User: My target is a bacterial DUF5615 domain-containing protein: MKILLDECTPHILKQRLPGFQITTVQELGWTGIKNGELLARAEKQFDVFITTDKNLRYQQNLSGRKLAIIELPTNEVPIVASLAPAIQDALATINAGDFVEIPLP

My starting design is a 68-residue minibinder: SDYDFYYGTYRGPESPYQKKMEEILENPENGMEKARELRREIRERKGMSKEERRFFDRSARLLFAALA

How does it sit?

Expert: Binder helix 2 lies against target Ile12, Gln15, Val77 and Pro78, while helix 4 covers target Glu76, Pro78 and Ile79. A binder loop reaches target Asp53, Thr74, Asn75 and Leu104. All structures and binding effects here are computed, with none tested experimentally.

User: The start is our first reference. Binder Lys20 has no steady target contact. Is p.Lys20Ala worth synthesizing for tighter binding?

Expert: Probably not; predicted binding looks unchanged. The pose shifts: binder Pro13 gains packing against target Glu7, Cys8 and His11, perhaps offsetting lost hydrogen bonds to target Thr74 and Asn75.

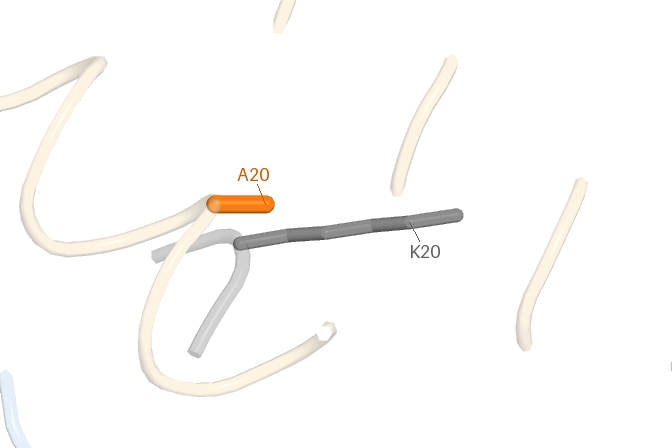
Close-up of p.Lys20Ala, old side chain gray and new orange; target residues, otherwise blue, are too distant to appear. Each close-up shows one of several predicted models, with close polar atoms joined by dashes; the text follows the consensus of the predictions, so the two can differ.

User: Binder Arg11 forms a salt bridge with target Asp53, and binder Glu26 rests against target Ile12 and Gln15. Does p.Arg11Trp/p.Glu26Ala bind better or worse?

Expert: Worse; predicted binding drops. The mutant has no dependable pose, and either loss could be responsible.

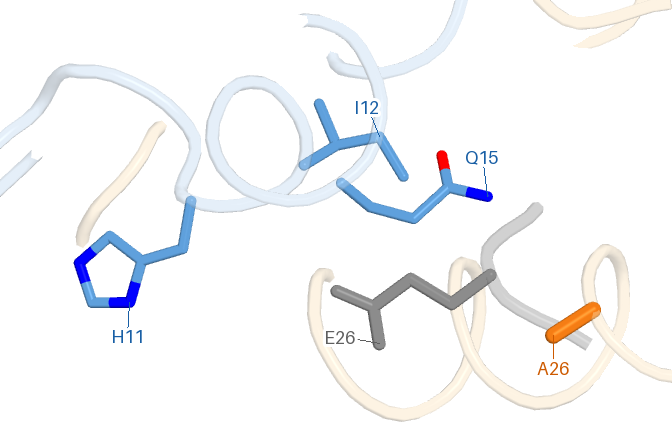
The p.Glu26Ala change, overlaid on the earlier pose, with target His11, Ile12 and Gln15.

User: Binder Thr9 grazes target Thr52, Lys54 and Pro73 through Asn75, while binder Glu14 has no steady partner. How would p.Thr9Phe/p.Glu14Asn fare?

Expert: Likely worse than the reference, with an uncertain modelled placement. Phenylalanine may crowd the loop, though its effect is not isolated.

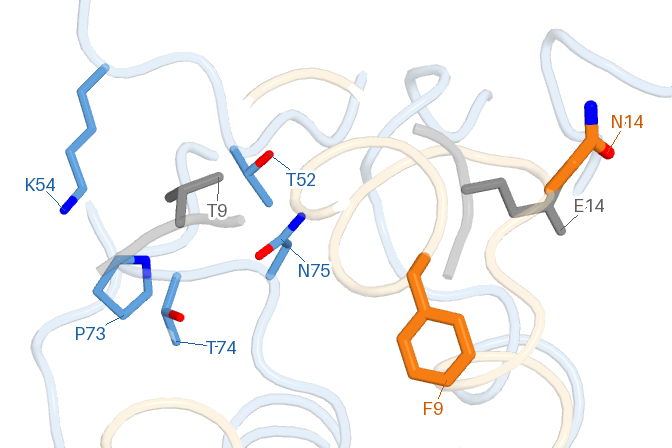
The p.Thr9Phe/p.Glu14Asn mutant, overlaid on the earlier pose, near target Thr52, Lys54 and Thr74.

User: Binder Ser59, in helix 4, touches and hydrogen-bonds to target Glu76. Does p.Ser59Lys strengthen or weaken binding?

Expert: It is predicted to weaken it, and no clear pose emerges. An opposite charge apparently cannot replace serine's short hydrogen bond.

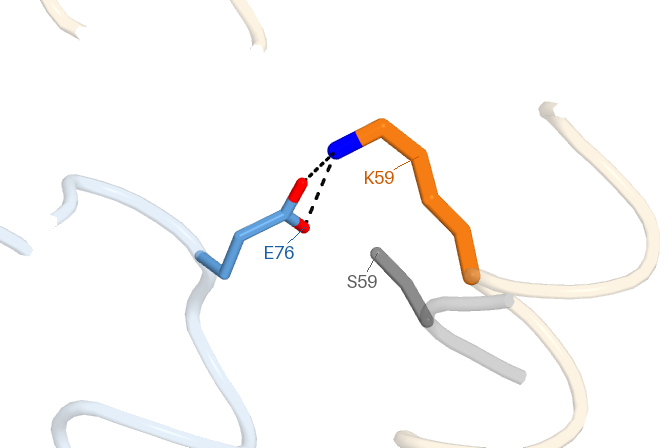
The p.Ser59Lys change beside target Glu76.

User: Binder Gly8 hydrogen-bonds through its backbone to target Thr74. Is p.Gly8Thr/p.Arg11His, which also replaces target Asp53's partner, worth pursuing?

Expert: No, it is expected to bind worse. Its placement is unresolved; losing either glycine's flexibility or the salt bridge could unsettle the loop.

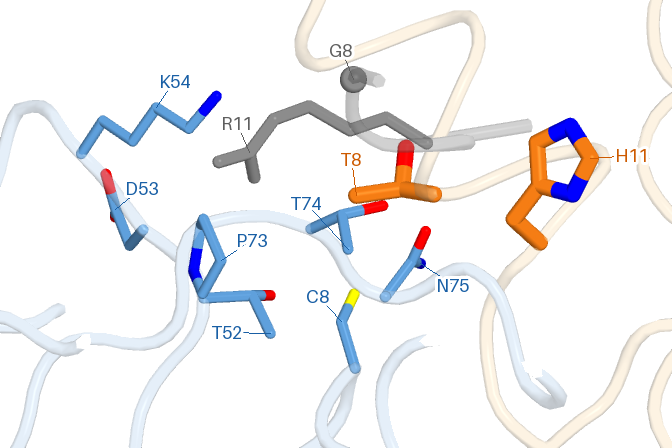
The p.Gly8Thr/p.Arg11His mutant, overlaid on the earlier pose, near target Asp53, Thr74 and Asn75.

User: Binder Leu63 meets target Pro78, whereas binder Thr9 only skims the surface. Does p.Thr9Gln/p.Leu63Ile undermine the reference?

Expert: Yes, predicted binding suffers, and no reliable pose remains. The longer glutamine or the differently branched isoleucine might fit poorly.

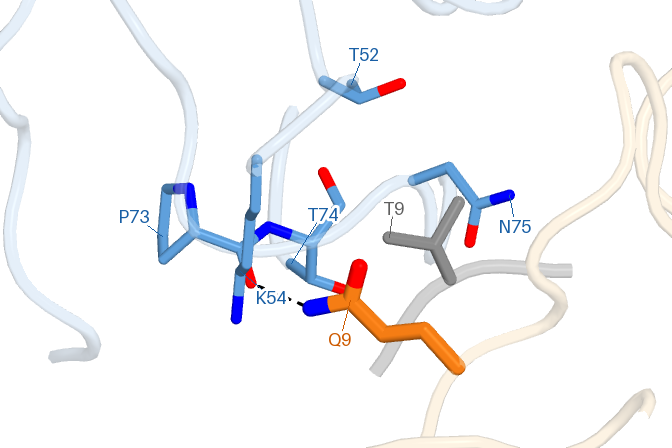
The p.Thr9Gln change near target Thr52, Lys54 and Thr74.

User: Is p.Arg11Asn worth synthesizing, given arginine's bridge to target Asp53?

Expert: Probably not; computed binding looks unchanged. Asparagine just brushes target Asn75, and the shifted binder loses hydrogen bonds to target Thr74 and Asn75. New packing against target Cys8, His11 and Ile12 may compensate, so the bridge seems dispensable.

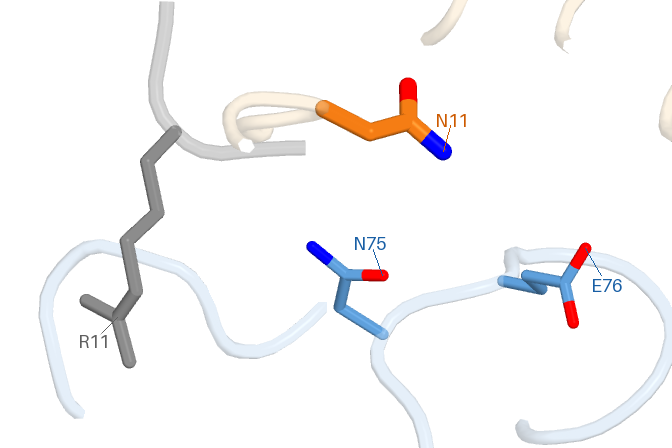
The p.Arg11Asn change near target Asn75 and Glu76, with the old binder overlaid on the new pose.

User: And p.Arg11Glu, reversing the charge in that bridge: better or worse?

Expert: Worse; modelled binding drops, without a trustworthy pose. Glutamate may repel target Asp53 where neutral asparagine would not.

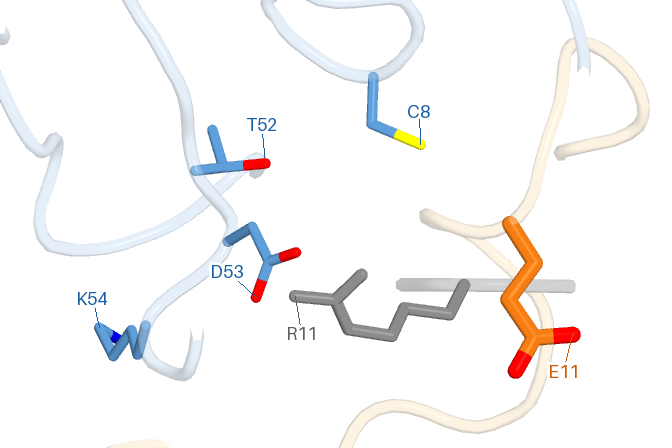
The p.Arg11Glu change with target Cys8, Thr52, Asp53 and Lys54.

User: Binder Gln18, in helix 2, hydrogen-bonds to target Asn75's backbone and touches target Val77. How would p.Gln18Tyr fare?

Expert: Likely worse than the reference, by prediction. Its position is uncertain; a bulky ring probably cannot reproduce the amide's hydrogen bond.

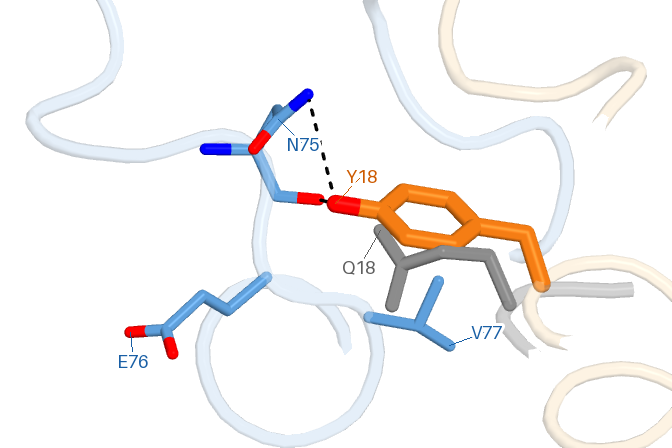
The p.Gln18Tyr change with target Asn75, Glu76 and Val77.

User: Does p.Ser59Asp, replacing the hydroxyl bonded to target Glu76, strengthen or weaken binding?

Expert: It is predicted to weaken it, leaving no convincing pose. Repulsion is plausible, but lysine also fares worse, so charge alone cannot explain this position.

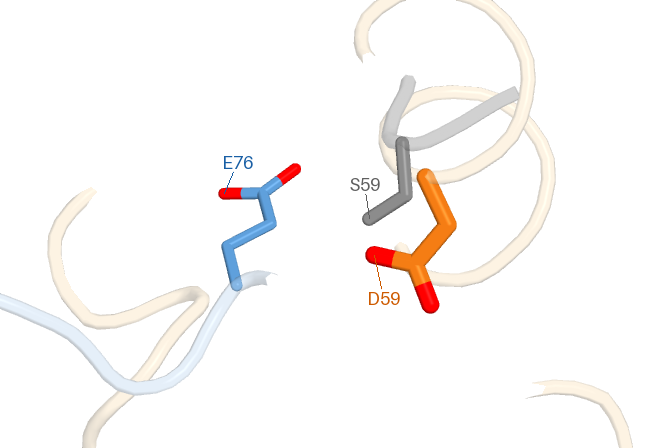
The p.Ser59Asp change, overlaid on the earlier pose, beside target Glu76.

User: Is p.Glu14Tyr/p.Ser59Gln worth pursuing? It replaces the unengaged loop glutamate and that same serine.

Expert: Yes, it is predicted to bind better and becomes the reference. Binder Tyr14 lies against target Pro10 and His11, hydrogen-bonding to the latter's backbone. Binder Gln59 touches target Glu76 and Pro78 and bonds to target Val77's backbone. As the pose shifts, binder Gly8 loses target Thr74 and binder Met21 loses target Pro78. The ring's added surface and the neutral amide's reach could both help; neither earns sole credit.

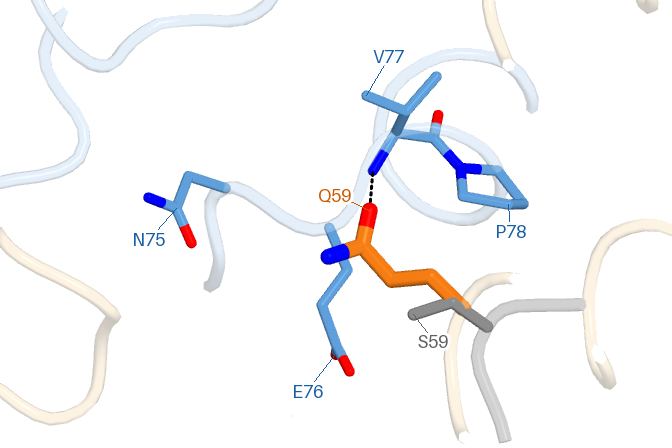
The p.Ser59Gln change with target Asn75, Glu76, Val77 and Pro78.

User: Binder Tyr10 now grazes target Cys8, and binder Leu62 covers target Pro78 and Ile79. Does p.Tyr10Trp/p.Leu62Arg undermine this reference?

Expert: No, it keeps pace in the predictions, but is not carried forward. Tryptophan only skims target Glu7 and Cys8. Arginine retains leucine's contacts and forms a salt bridge with target Glu76, while the binder loop gains polar contacts with target Asp6, Glu7 and Asn35. These additions bring no evident net benefit.

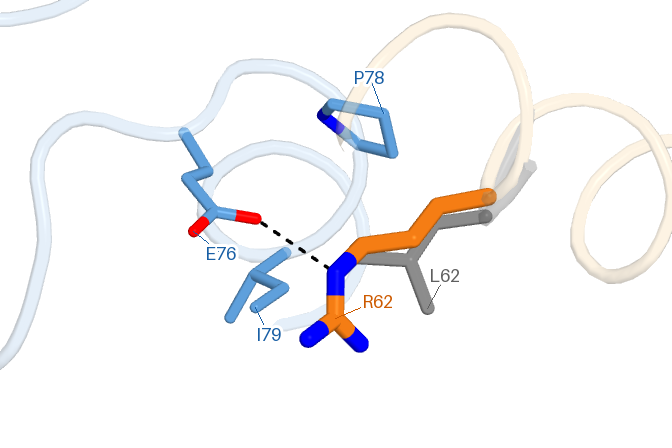
The p.Leu62Arg change with target Glu76, Pro78 and Ile79.

User: Binder Met21, in helix 2, leans on target Val77. Is p.Met21Gln worth synthesizing?

Expert: Yes, likely worth it; predicted binding improves, making this the reference. Glutamine still touches target Val77. In the shifted pose, binder Gln59 trades its contacts with target Val77 and Pro78 for a hydrogen bond to target Glu76, so the benefit may be indirect.

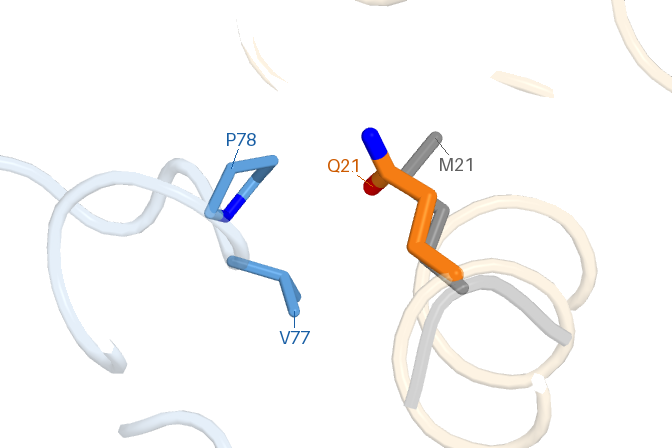
The p.Met21Gln change with target Val77 and Pro78.

User: Does p.Leu62Arg alone, replacing the leucine over target Pro78 and Ile79, bind better or worse?

Expert: Far worse; predicted binding drops sharply. Arginine again keeps the packing and pairs with target Glu76, so the contacts do not explain it. The earlier mutant has binder Trp10 and Met21, suggesting that context matters.

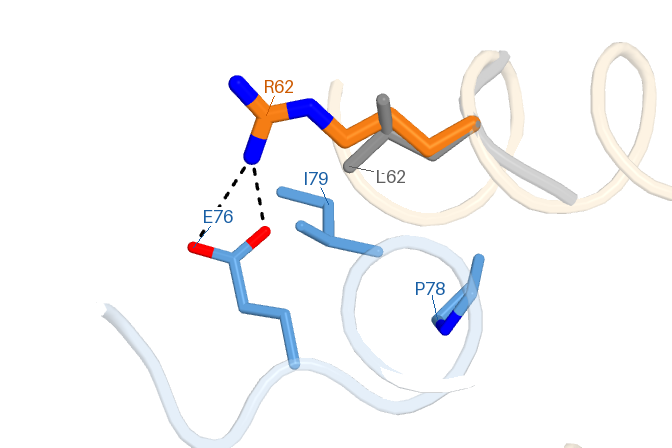
The single p.Leu62Arg change with target Glu76, Pro78 and Ile79.

User: Binder Leu25, in helix 2, hydrogen-bonds through its backbone to target Arg16. How would p.Leu25Met fare?

Expert: It is expected to do far worse than the reference. Methionine contacts target Pro78 and Ala81 instead, while binder Leu63 loses target Pro78 and binder Arg11 loses target Asp53. The longer side chain may disturb neighboring packing.

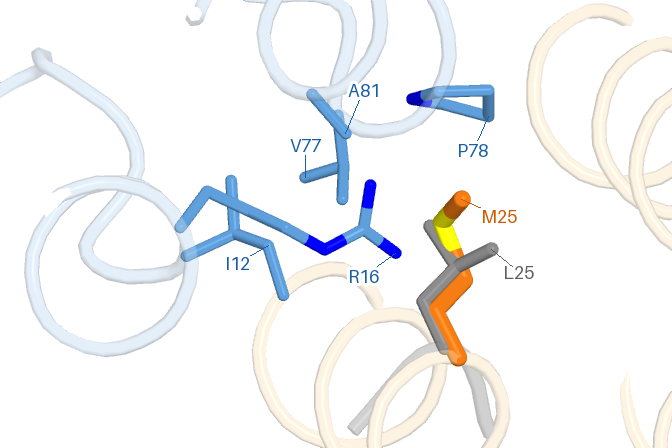
The p.Leu25Met change near target Arg16, Pro78 and Ala81.

User: Binder Ser15, in helix 2, has no lasting target contact. Does p.Ser15Ala strengthen or weaken binding?

Expert: It is predicted to strengthen it greatly, and becomes the reference. Alanine has no steady partner either, but the pose shifts. Binder Tyr7 gains target Asn75 and a hydrogen bond to target Val77's backbone, and binder Tyr10 meets target Pro10. Binder Arg11, Tyr14 and Gln18 lose contacts with target Asp53, His11 and Asn75, respectively. Alanine's preference for helices may steady helix 2 and reposition the adjoining loop.

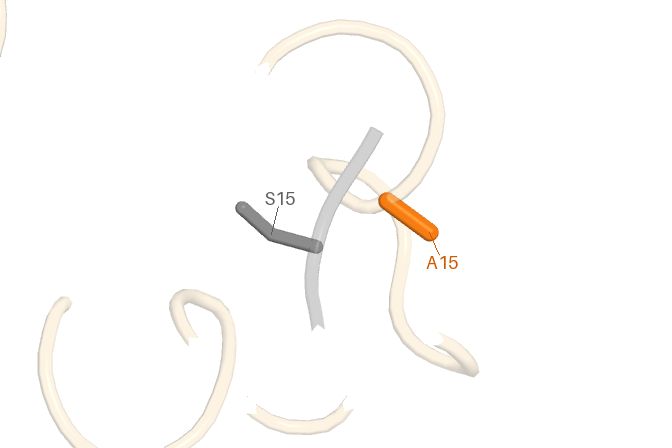
The p.Ser15Ala change, with no target residue near enough to draw.

User: Binder Glu22, in helix 2, hydrogen-bonds to the backbone of target His11 and Ile12, touching both and target Val77. Does p.Glu22Arg undermine the reference?

Expert: Yes, predicted binding falls steeply, and no credible pose remains. The carboxylate probably accepts hydrogen bonds from backbone NH groups, which arginine's side chain cannot do.

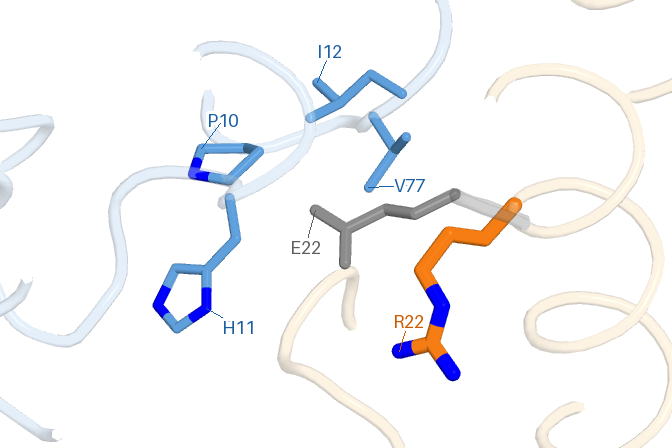
The p.Glu22Arg change with target Pro10, His11, Ile12 and Val77.

User: Which design is best overall, and what does this target want?

Expert: The best carries p.Glu14Tyr/p.Ser15Ala/p.Met21Gln/p.Ser59Gln: SDYDFYYGTYRGPYAPYQKKQEEILENPENGMEKARELRREIRERKGMSKEERRFFDRQARLLFAALA

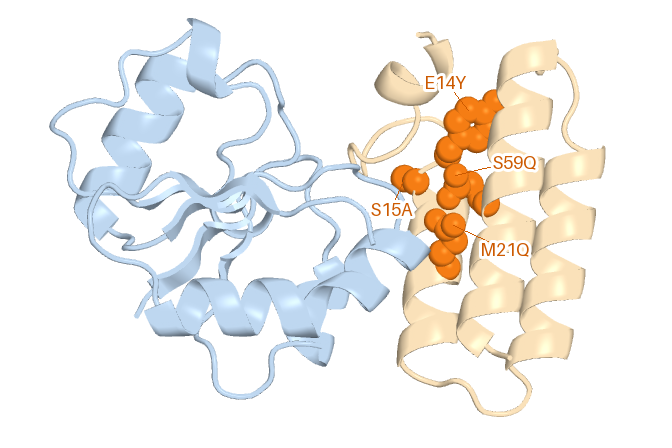
The final complex, target pale blue and binder pale orange, with side chains that differ from the start as orange spheres.

It is predicted to bind far better than the start, with a confidently modelled interface.

On binder helix 2, the predictions favor acidic Glu22 against the backbone of target His11 and Ile12, Gln21 and Leu25 against target Val77, and Glu26 beside target Ile12 and Gln15. On helix 4, they favor binder Phe55, basic Arg58 and neutral Gln59 around target Glu76, with hydrophobic binder Leu62 over target Pro78 and Ile79. In the loop, aromatic binder Tyr7 and Tyr10 combine packing with bonds to the target backbone, and binder Arg11 pairs with target Glu7. Small, helix-friendly binder Ala15 seems to help without steady contact.

They argue against arginine at binder positions 22 and, on its own, 62, methionine at 25, lysine or aspartate at 59, glutamate at 11 and tyrosine at 18.